# Teaching two helices to hold ARL5A

The target is ADP-ribosylation factor-like 5A (ARL5A), a small GTP-binding protein of the ARF family. Its sequence, as modelled here:

Target: MGIIFTKLWRLFNHQEHKVIIVGLDNAGKTTILYQFSMNEVVHTSPTIGSNVEEIVVNNTHFLMWDIGGQESLRSSWNTYYTNTEFVIVVVDSTDRERISVTREELYRMLAHEDLKKAGLLIFANKQDVKGCLTVAEISQSLQLTSVKDHQWHIQACCALTGEGLCQGLEWMMSRLRVR

The site centers on a target helix carrying T30, T31, Y34, Q35 and M38. Around it lie the loop residues N39 and T44 to I48, the strand residues E53 and E54, and more loop residues: D128, K130, A159 to T161 and E163. M1 sits at the edge. The surface mixes greasy patches (Y34, M38, I48, L160) with acidic ones (E53, E54, D128, E163).

The binder is a 76-residue minibinder, two long helices joined by a short loop. At the outset, the model could not place it on the target with any confidence.

Starting binder: DEREEEEIEELEEYIEQLRRLLIRLKREYRRLLAEGIGKNSPEAREIKKKLREVLEEYEKVKKKLERLMKREEARA

In silico complex, binder last:
């Protein structure tokens, strides 16, 4: 990632922020988060009975979990929605069979009152793989054009290489600064 | 105690070595793309395989370090 992005990212993380990162297992959430935090001071907490991981990058709290799990876990996730500025959804662009699961969980979360004002960033991960779903196909399957009450952006990326991550984070940061 | 403090320092050095390797591998990947070598080429796939392996090790070591640092703080 470029020098200018790194400086902006540090300035962003100097202020307090709360961001949720979700996606199905193997979507690349953890890899993406490590790419965000590689040059920063990081604290992690082990999961205790809720399957939620917290990673703190300076003053930004990232709360991360797998979606599509048991219904009983959903009530524990609701406690993390308060004061959340953004929801990041990571999609495996090669996982054609489970994108509807991501859609169902996404809309369930967006209906929650505490997320009513949160922005939505979609990372279409694994776009370097031949034959993957295109960004347009993912947007259509998630019905993103039907999302009227949230600012949203979908970004092609490859978490392993870091491609596309700066562009998605720059969009997110620009929305918070406009407030 | 002193043994855990030495292990923390060793893990911190190892994490820095892994971070430098990740930066080098990403730079090599960008160089391949700049030369017109495709993302699905054998060369690009090999670099991506190495990136995956190093990132997995980085995550494992970071979690181990976090547990040791919490244990050290609790003893104070």
């Amino acid at each position: 990632m470029g020098i200018i992005f790194t400086k902006l990212w540090r300035l962003f993380n100097h202020q307090e922020h709360k961001v949720i990162i979700v996606g199905l297992d193997n979507a690349g959430k953890t890899t993406i988060l490590y790419q965000f935090s590689m040059n920063e001071v990081v604290h992690t907490s082990p999961t205790i009975g809720s399957n939620v991981e917290e990673i703190v990058v300076n003053n930004t709290h990232f709360l991360m979990w797998d979606i599509g799990g048991q219904e009983s876990l959903r009530s524990s996730w609701n406690t993390y929605y308060t004061n959340t500025e953004f929801v990041i959804v990571v999609v495996d662009s090669t996982d054609r069979e489970r994108i509807s699961v991501t859609r169902e969980e996404l809309y369930r979360m967006l209906a929650h009152e505490d997320l009513k004002k949160a922005g939505l960033l979609i990372f279409a991960n694994k776009q370097d793989v031949k034959g993957c779903l295109t960004v347009a196909e993912i947007s259509q399957s998630l019905q993103l054009t039907s999302v009227k009450d949230h600012q949203w952006h979908i970004q092609a990326c490859c978490a392993l290489t870091g491609e596309g991550l700066c562009q998605g984070l720059e969009w997110m940061m620009s929305r918070l600064r406009v407030r | 105690d002193e043994r855990e403090e030495e292990e923390i320092e060793e893990l911190e050095e190892y994490i820095e070595q892994l971070r430098r390797l990740l930066i080098r591998l990403k730079r090599e990947y960008r160089r391949l793309l700049a030369e017109g070598i495709g993302k699905n080429s054998p060369e690009a796939r090999e670099i991506k395989k190495k990136l995956r392996e190093v990132l997995e090790e980085y995550e494992k070591v970071k979690k181990k370090l976090e547990r040791l640092m919490k244990r050290e703080e609790a003893r104070a």

Everything below, structures and outcomes alike, was computed by a model; nothing was measured in a lab. Each step tried one or two swaps on the current lead, the best design so far.

## L22E and E59R

This step put a glutamate at position 22 in helix 1 and an arginine at position 59 in helix 2. The sequence containing L22E and E59R was predicted to bind the target more loosely, so the starting design stayed the current lead. Neither version had a trustworthy docked position, so contacts can't explain the drop.

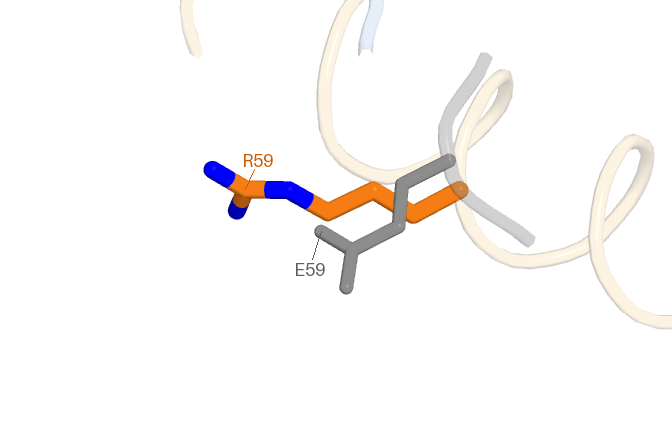
Close-up of E59R, with the old side chain in gray and the new one in orange, the old binder laid onto the new pose; no target residue is near enough to be drawn. The close-ups each come from a single predicted structure, whose polar contacts are dashed; the text counts only contacts that most of the models share.

## K62E

Here a single swap reversed the charge at position 62, in helix 2. Of the two, the current lead and the K62E variant, the better predicted binder was neither, and the lead stood. With both placements uncertain, the tie says little about what position 62 does.

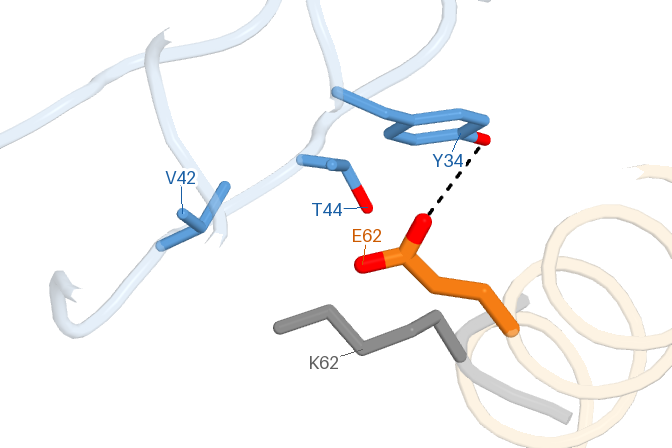
Close-up of K62E, with target residues Y34, V42 and T44.

## L21E and K70Y

One swap put a glutamate at position 21 in helix 1; the other put a tyrosine at position 70, near the end of helix 2. It would seem that L21E and K70Y together left predicted affinity for the target higher, and the pair was carried forward. A confident placement now appeared, with Y70 resting against the target's P46 and I48. An aromatic ring plausibly suits that greasy spot better than lysine, though E21 had no lasting contact and the two swaps were never separated.

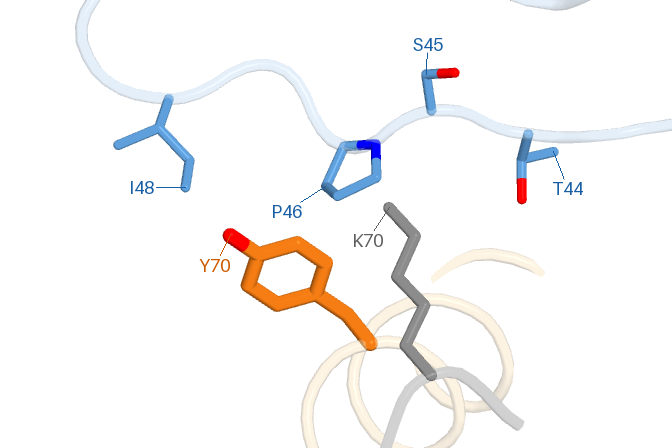
Close-up of K70Y, with target residues T44, S45, P46 and I48.

## R19K and K26Q

Both swaps fell in helix 1. The sequence containing R19K and K26Q was predicted to bind the target far more loosely, and the current lead stood. In the lead, R19 lay against the target's M38 and hydrogen-bonded to N39, while K26 hydrogen-bonded to Q35. The variant had no reliable placement. Lysine keeps arginine's charge but has fewer groups for hydrogen bonding, which may have mattered; the share owed to K26Q is unknown.

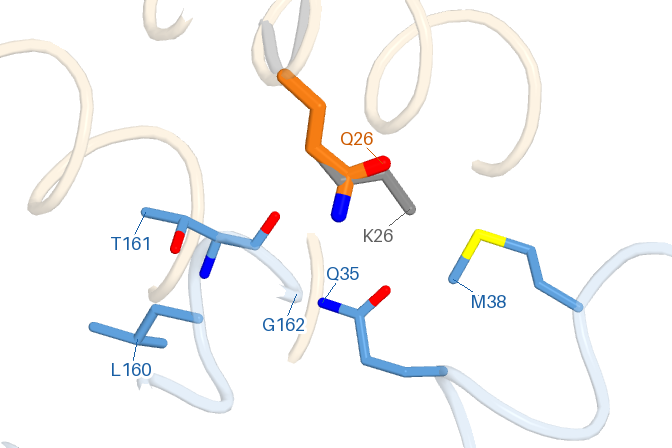
Close-up of K26Q, the variant laid onto the earlier design's pose, with target residues Q35, M38, L160, T161 and G162.

## K39Y and Y70R

This step changed the loop between the helices and the far end of helix 2. Of the two, the current lead and the variant with K39Y and Y70R, the better predicted binder was the current lead, so it stayed. K39 had paired its positive charge with the target's E163, and Y70 had covered P46 and I48. Tyrosine can't supply that charge, nor arginine that greasy ring, a likely reason for the lost placement.

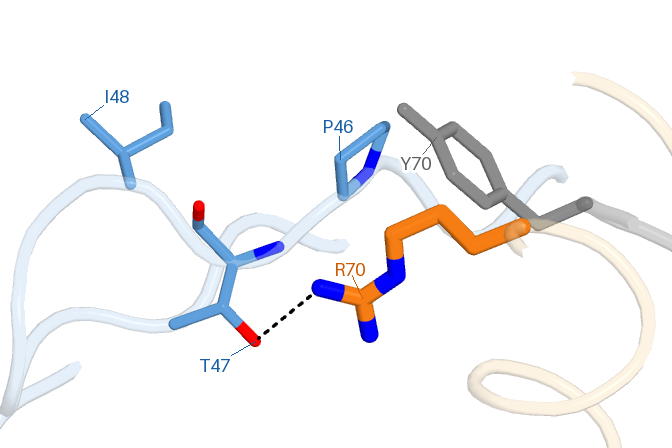
Close-up of Y70R, with target residues P46, T47 and I48.

## R52P and L55M

Two neighbors in the middle of helix 2 changed together. It would seem that R52P and L55M left predicted affinity for the target much lower, and the current lead stood. Both original residues had leaned on the target's L160, and the confident placement vanished. Proline tends to disrupt a helix, so R52P is the natural suspect, but the pair was not split.

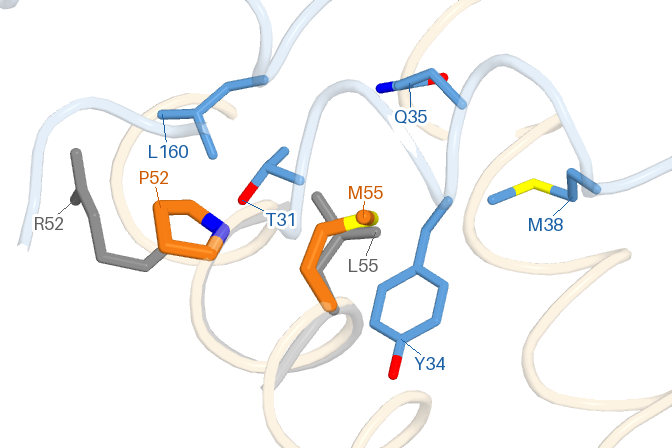
Close-up of R52P and L55M, the variant laid onto the earlier design's pose, with target residues T31, Y34, Q35, M38 and L160.

## K48S

This lone swap sat near the start of helix 2. The sequence containing K48S was predicted to bind the target far more loosely, and the lead was unchanged. K48 had formed a salt bridge with the target's D128 and touched T161. Serine is short and uncharged, so it probably could do neither job, and the model lost its placement.

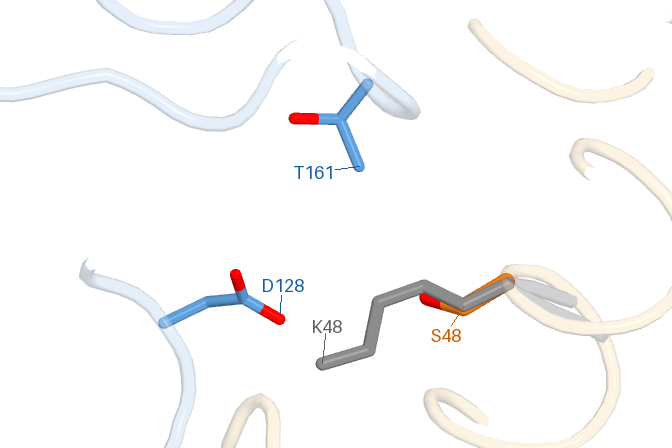
Close-up of K48S, the variant laid onto the earlier design's pose, with target residues D128 and T161.

## K39L and L51R

A leucine went into the loop at 39 and an arginine into helix 2 at 51. Of the two, the current lead and the variant with K39L and L51R, the better predicted binder was the current lead, by a wide margin. K39's salt bridge with the target's E163 and L51's contact with T161 both disappeared with the placement. Leucine has no charge to offer E163, one plausible part of the loss.

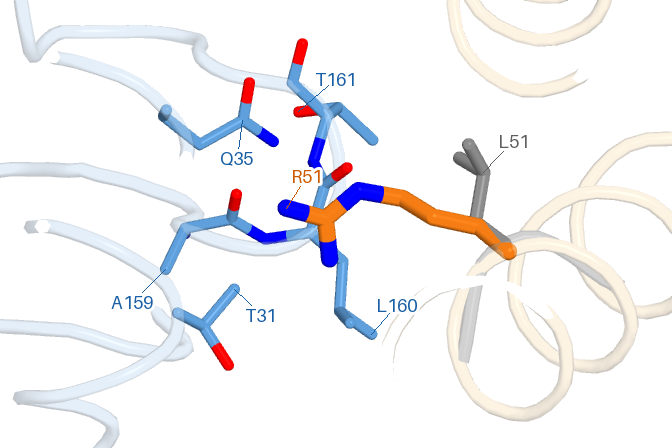
Close-up of L51R, the variant laid onto the earlier design's pose, with target residues T31, Q35, A159, L160 and T161.

## Y29R and E66W

Y29 is in helix 1, E66 in the later part of helix 2. It would seem that Y29R and E66W left predicted affinity for the target much lower, so neither was kept. Y29 had nestled against the target's T161 and E163, with a hydrogen bond to E163; E66 had touched T44. Again no reliable placement remained. The contacts don't show which swap did the harm.

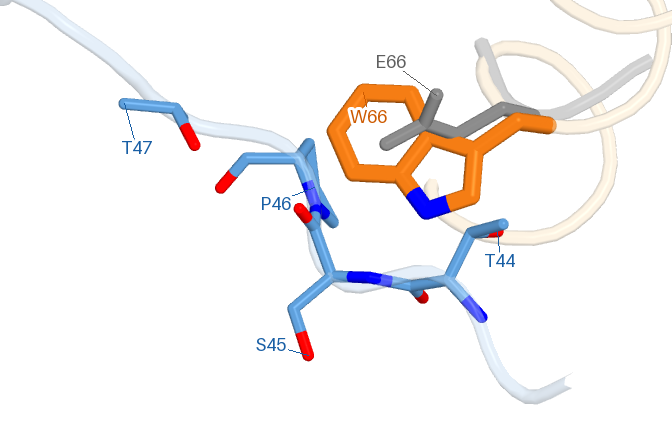
Close-up of E66W, the variant laid onto the earlier design's pose, with target residues T44, S45, P46 and T47.

## R19F and L51I

This step revisited one position in each helix. The sequence containing R19F and L51I was predicted to bind the target far more loosely, and the current lead stood. Phenylalanine can't make the hydrogen bond R19 had with the target's N39, which may have counted. L51I is a subtle change of shape beside T161, and its own effect can't be read from this pair.

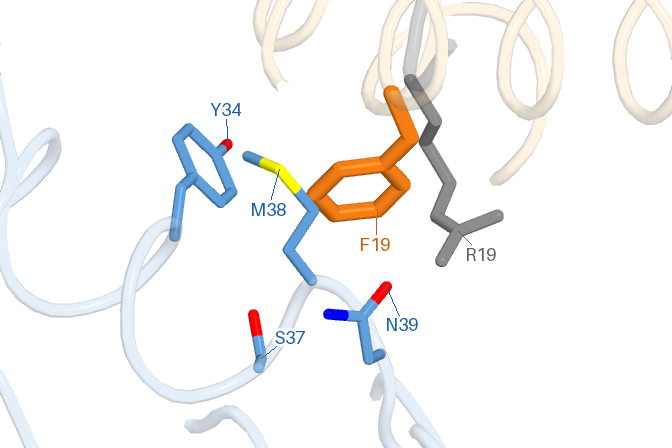
Close-up of R19F, the variant laid onto the earlier design's pose, with target residues Y34, S37, M38 and N39.

## L55W

Position 55, mid-helix 2, was changed alone. Of the two, the current lead and the L55W variant, the better predicted binder was the variant, by a wide margin, and it became the new lead. L55 had touched only the target's L160. W55 kept that contact, added T30, T31 and Y34, and hydrogen-bonded to T31. Tryptophan's larger aromatic surface is the likely reason.

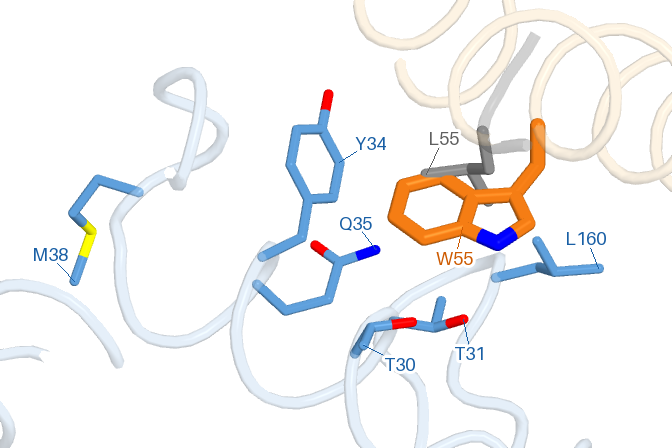
Close-up of L55W, with target residues T30, T31, Y34, Q35, M38 and L160.

## R45A

This swap trimmed a long charged side chain to a methyl group near the start of helix 2. It would seem that R45A left predicted affinity for the target where it was, and the current lead was kept. Neither R45 nor A45 had a lasting contact with the target, which fits the tie.

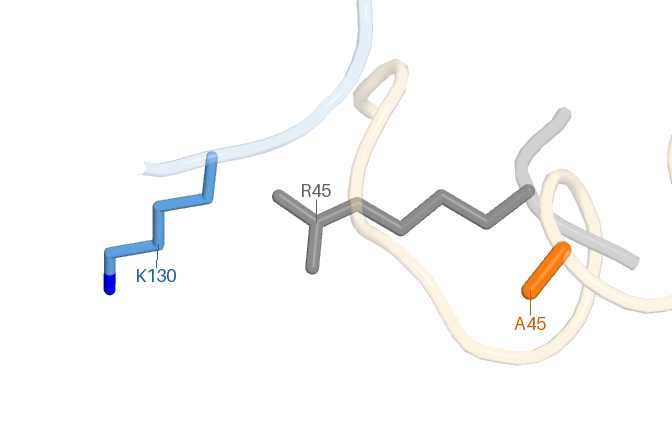
Close-up of R45A, with target residue K130.

## R30Y and W55Y

One swap was in helix 1; the other exchanged the tryptophan at 55 for a smaller aromatic. The sequence containing R30Y and W55Y was predicted to bind the target far more loosely, so the lead stayed. R30 had lain against the target's M1, and W55 had spanned T30, T31, Y34 and L160. Tyrosine's smaller surface may cover less of that patch, but R30Y changed at the same time and the placement was lost.

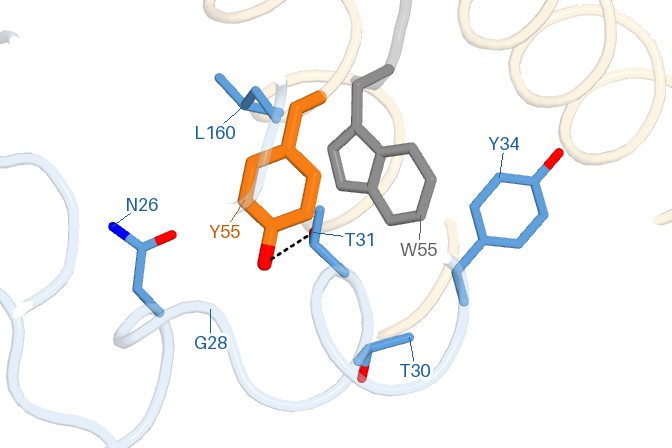
Close-up of W55Y, with target residues N26, G28, T30, T31, Y34 and L160.

## Y29F

This swap removed a single hydroxyl from helix 1. Of the two, the current lead and the Y29F variant, the better predicted binder was the current lead, by a wide margin. F29 still sat against the target's T161 and E163, but the hydrogen bond to E163 was gone. Since phenylalanine differs only by that hydroxyl, the missing bond is the likeliest cause.

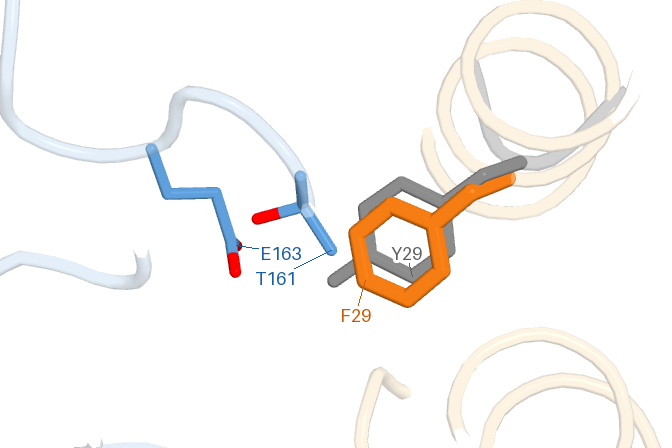
Close-up of Y29F, with target residues T161 and E163.

## W55F and Y58D

Two nearby aromatics in helix 2 changed. It would seem that W55F and Y58D left predicted affinity for the target much lower, and the lead was retained. F55 still met the target's T31, Y34 and L160 but lost T30 and the hydrogen bond to T31. D58 had only a marginal touch on Y34, where Y58 had rested firmly; a small charged group is a poor match for a ring. In helix 1, K26 also traded T161 for Q35.

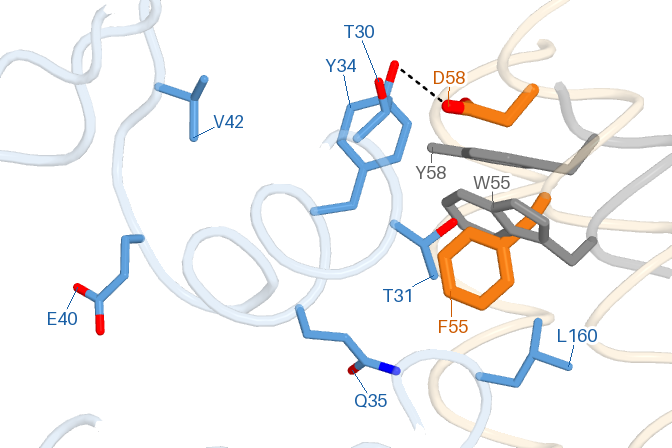
Close-up of W55F and Y58D, with target residues T30, T31, Y34, Q35, E40, V42 and L160.

## Y58R and K62R

Two arginines went into helix 2. The sequence containing Y58R and K62R was predicted to bind the target far more loosely, and the lead did not change. R58 still lay against the target's Y34. K62 had hydrogen-bonded to the backbone of V42 and touched H43; R62 held neither contact, and the whole binder shifted. Charge alone doesn't explain this, since arginine and lysine are both positive.

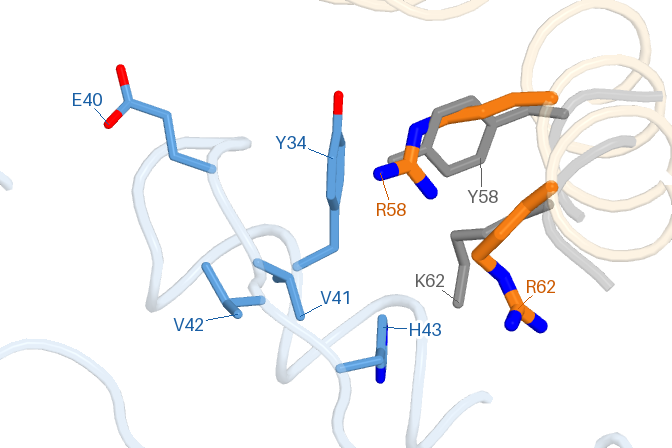
Close-up of Y58R and K62R, with target residues Y34, E40, V41, V42 and H43.

## E59I and E66K

Both swaps replaced a glutamate in helix 2. Of the two, the current lead and the variant with E59I and E66K, the better predicted binder was the variant, and both were carried forward. E59 had hydrogen-bonded to the target's T30; I59 instead lay against T30 and Y34. E66 had hydrogen-bonded to H43; K66 touched T44 and hydrogen-bonded to the backbone of S45. Greasy isoleucine plausibly suits Y34's ring, but the gain belongs to the pair.

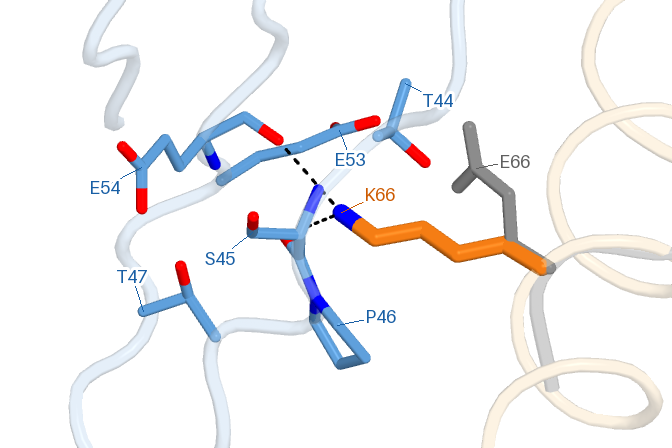
Close-up of E66K, the old binder laid onto the new pose, with target residues T44, S45, P46, T47, E53 and E54.

## The finished design

The overall best carries L21E, K70Y, L55W, E59I and E66K. It is predicted to bind far better than the starting design, with a confidently modelled interface.

Final binder: DEREEEEIEELEEYIEQLRRELIRLKREYRRLLAEGIGKNSPEAREIKKKLREVWEEYIKVKKKLKRLMYREEARA

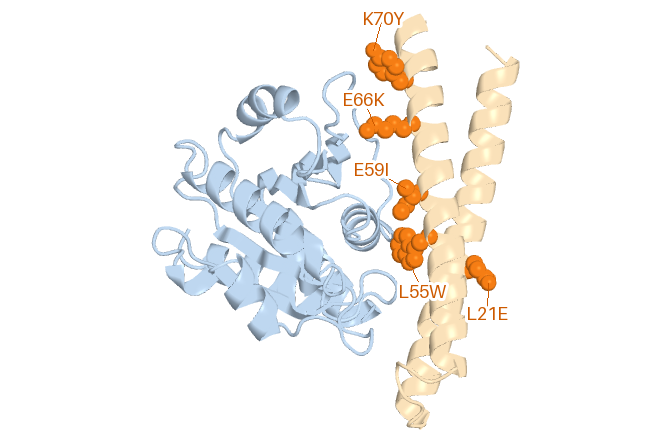
The whole final complex, target in pale blue and binder in pale orange, with the side chains that differ from the start as orange spheres.

## What this target wants from a binder

The predictions favor a broad aromatic at the center of helix 2. W55 faces the target's T31, Y34, Q35, M38 and L160, and it clearly outdid leucine on its own. Phenylalanine, tyrosine and methionine also fared worse there, though always alongside another swap. Around it, Y58 and I59 cover Y34, and Y70 covers P46 and I48; aromatic or greasy side chains look suitable, with less certainty because those positions were only changed in pairs.

The acidic spots want specific partners. K48 should stay a lysine opposite D128, and Y29 should keep its hydroxyl for E163; both lessons come from lone swaps. K39, also facing E163, seems best left positive, since both uncharged replacements came with losses, again in pairs.

R19 near M38 and N39, and L51 near L160 and T161, look worth preserving: every replacement tried accompanied a large predicted loss, though never alone. K66 near T44 and S45 looks favorable with the same caution. Position 45 appears free to vary.

What to avoid, on these predictions, is shrinking W55, stripping the charge from K48 or the hydroxyl from Y29, and, more tentatively, placing a proline in the middle of helix 2.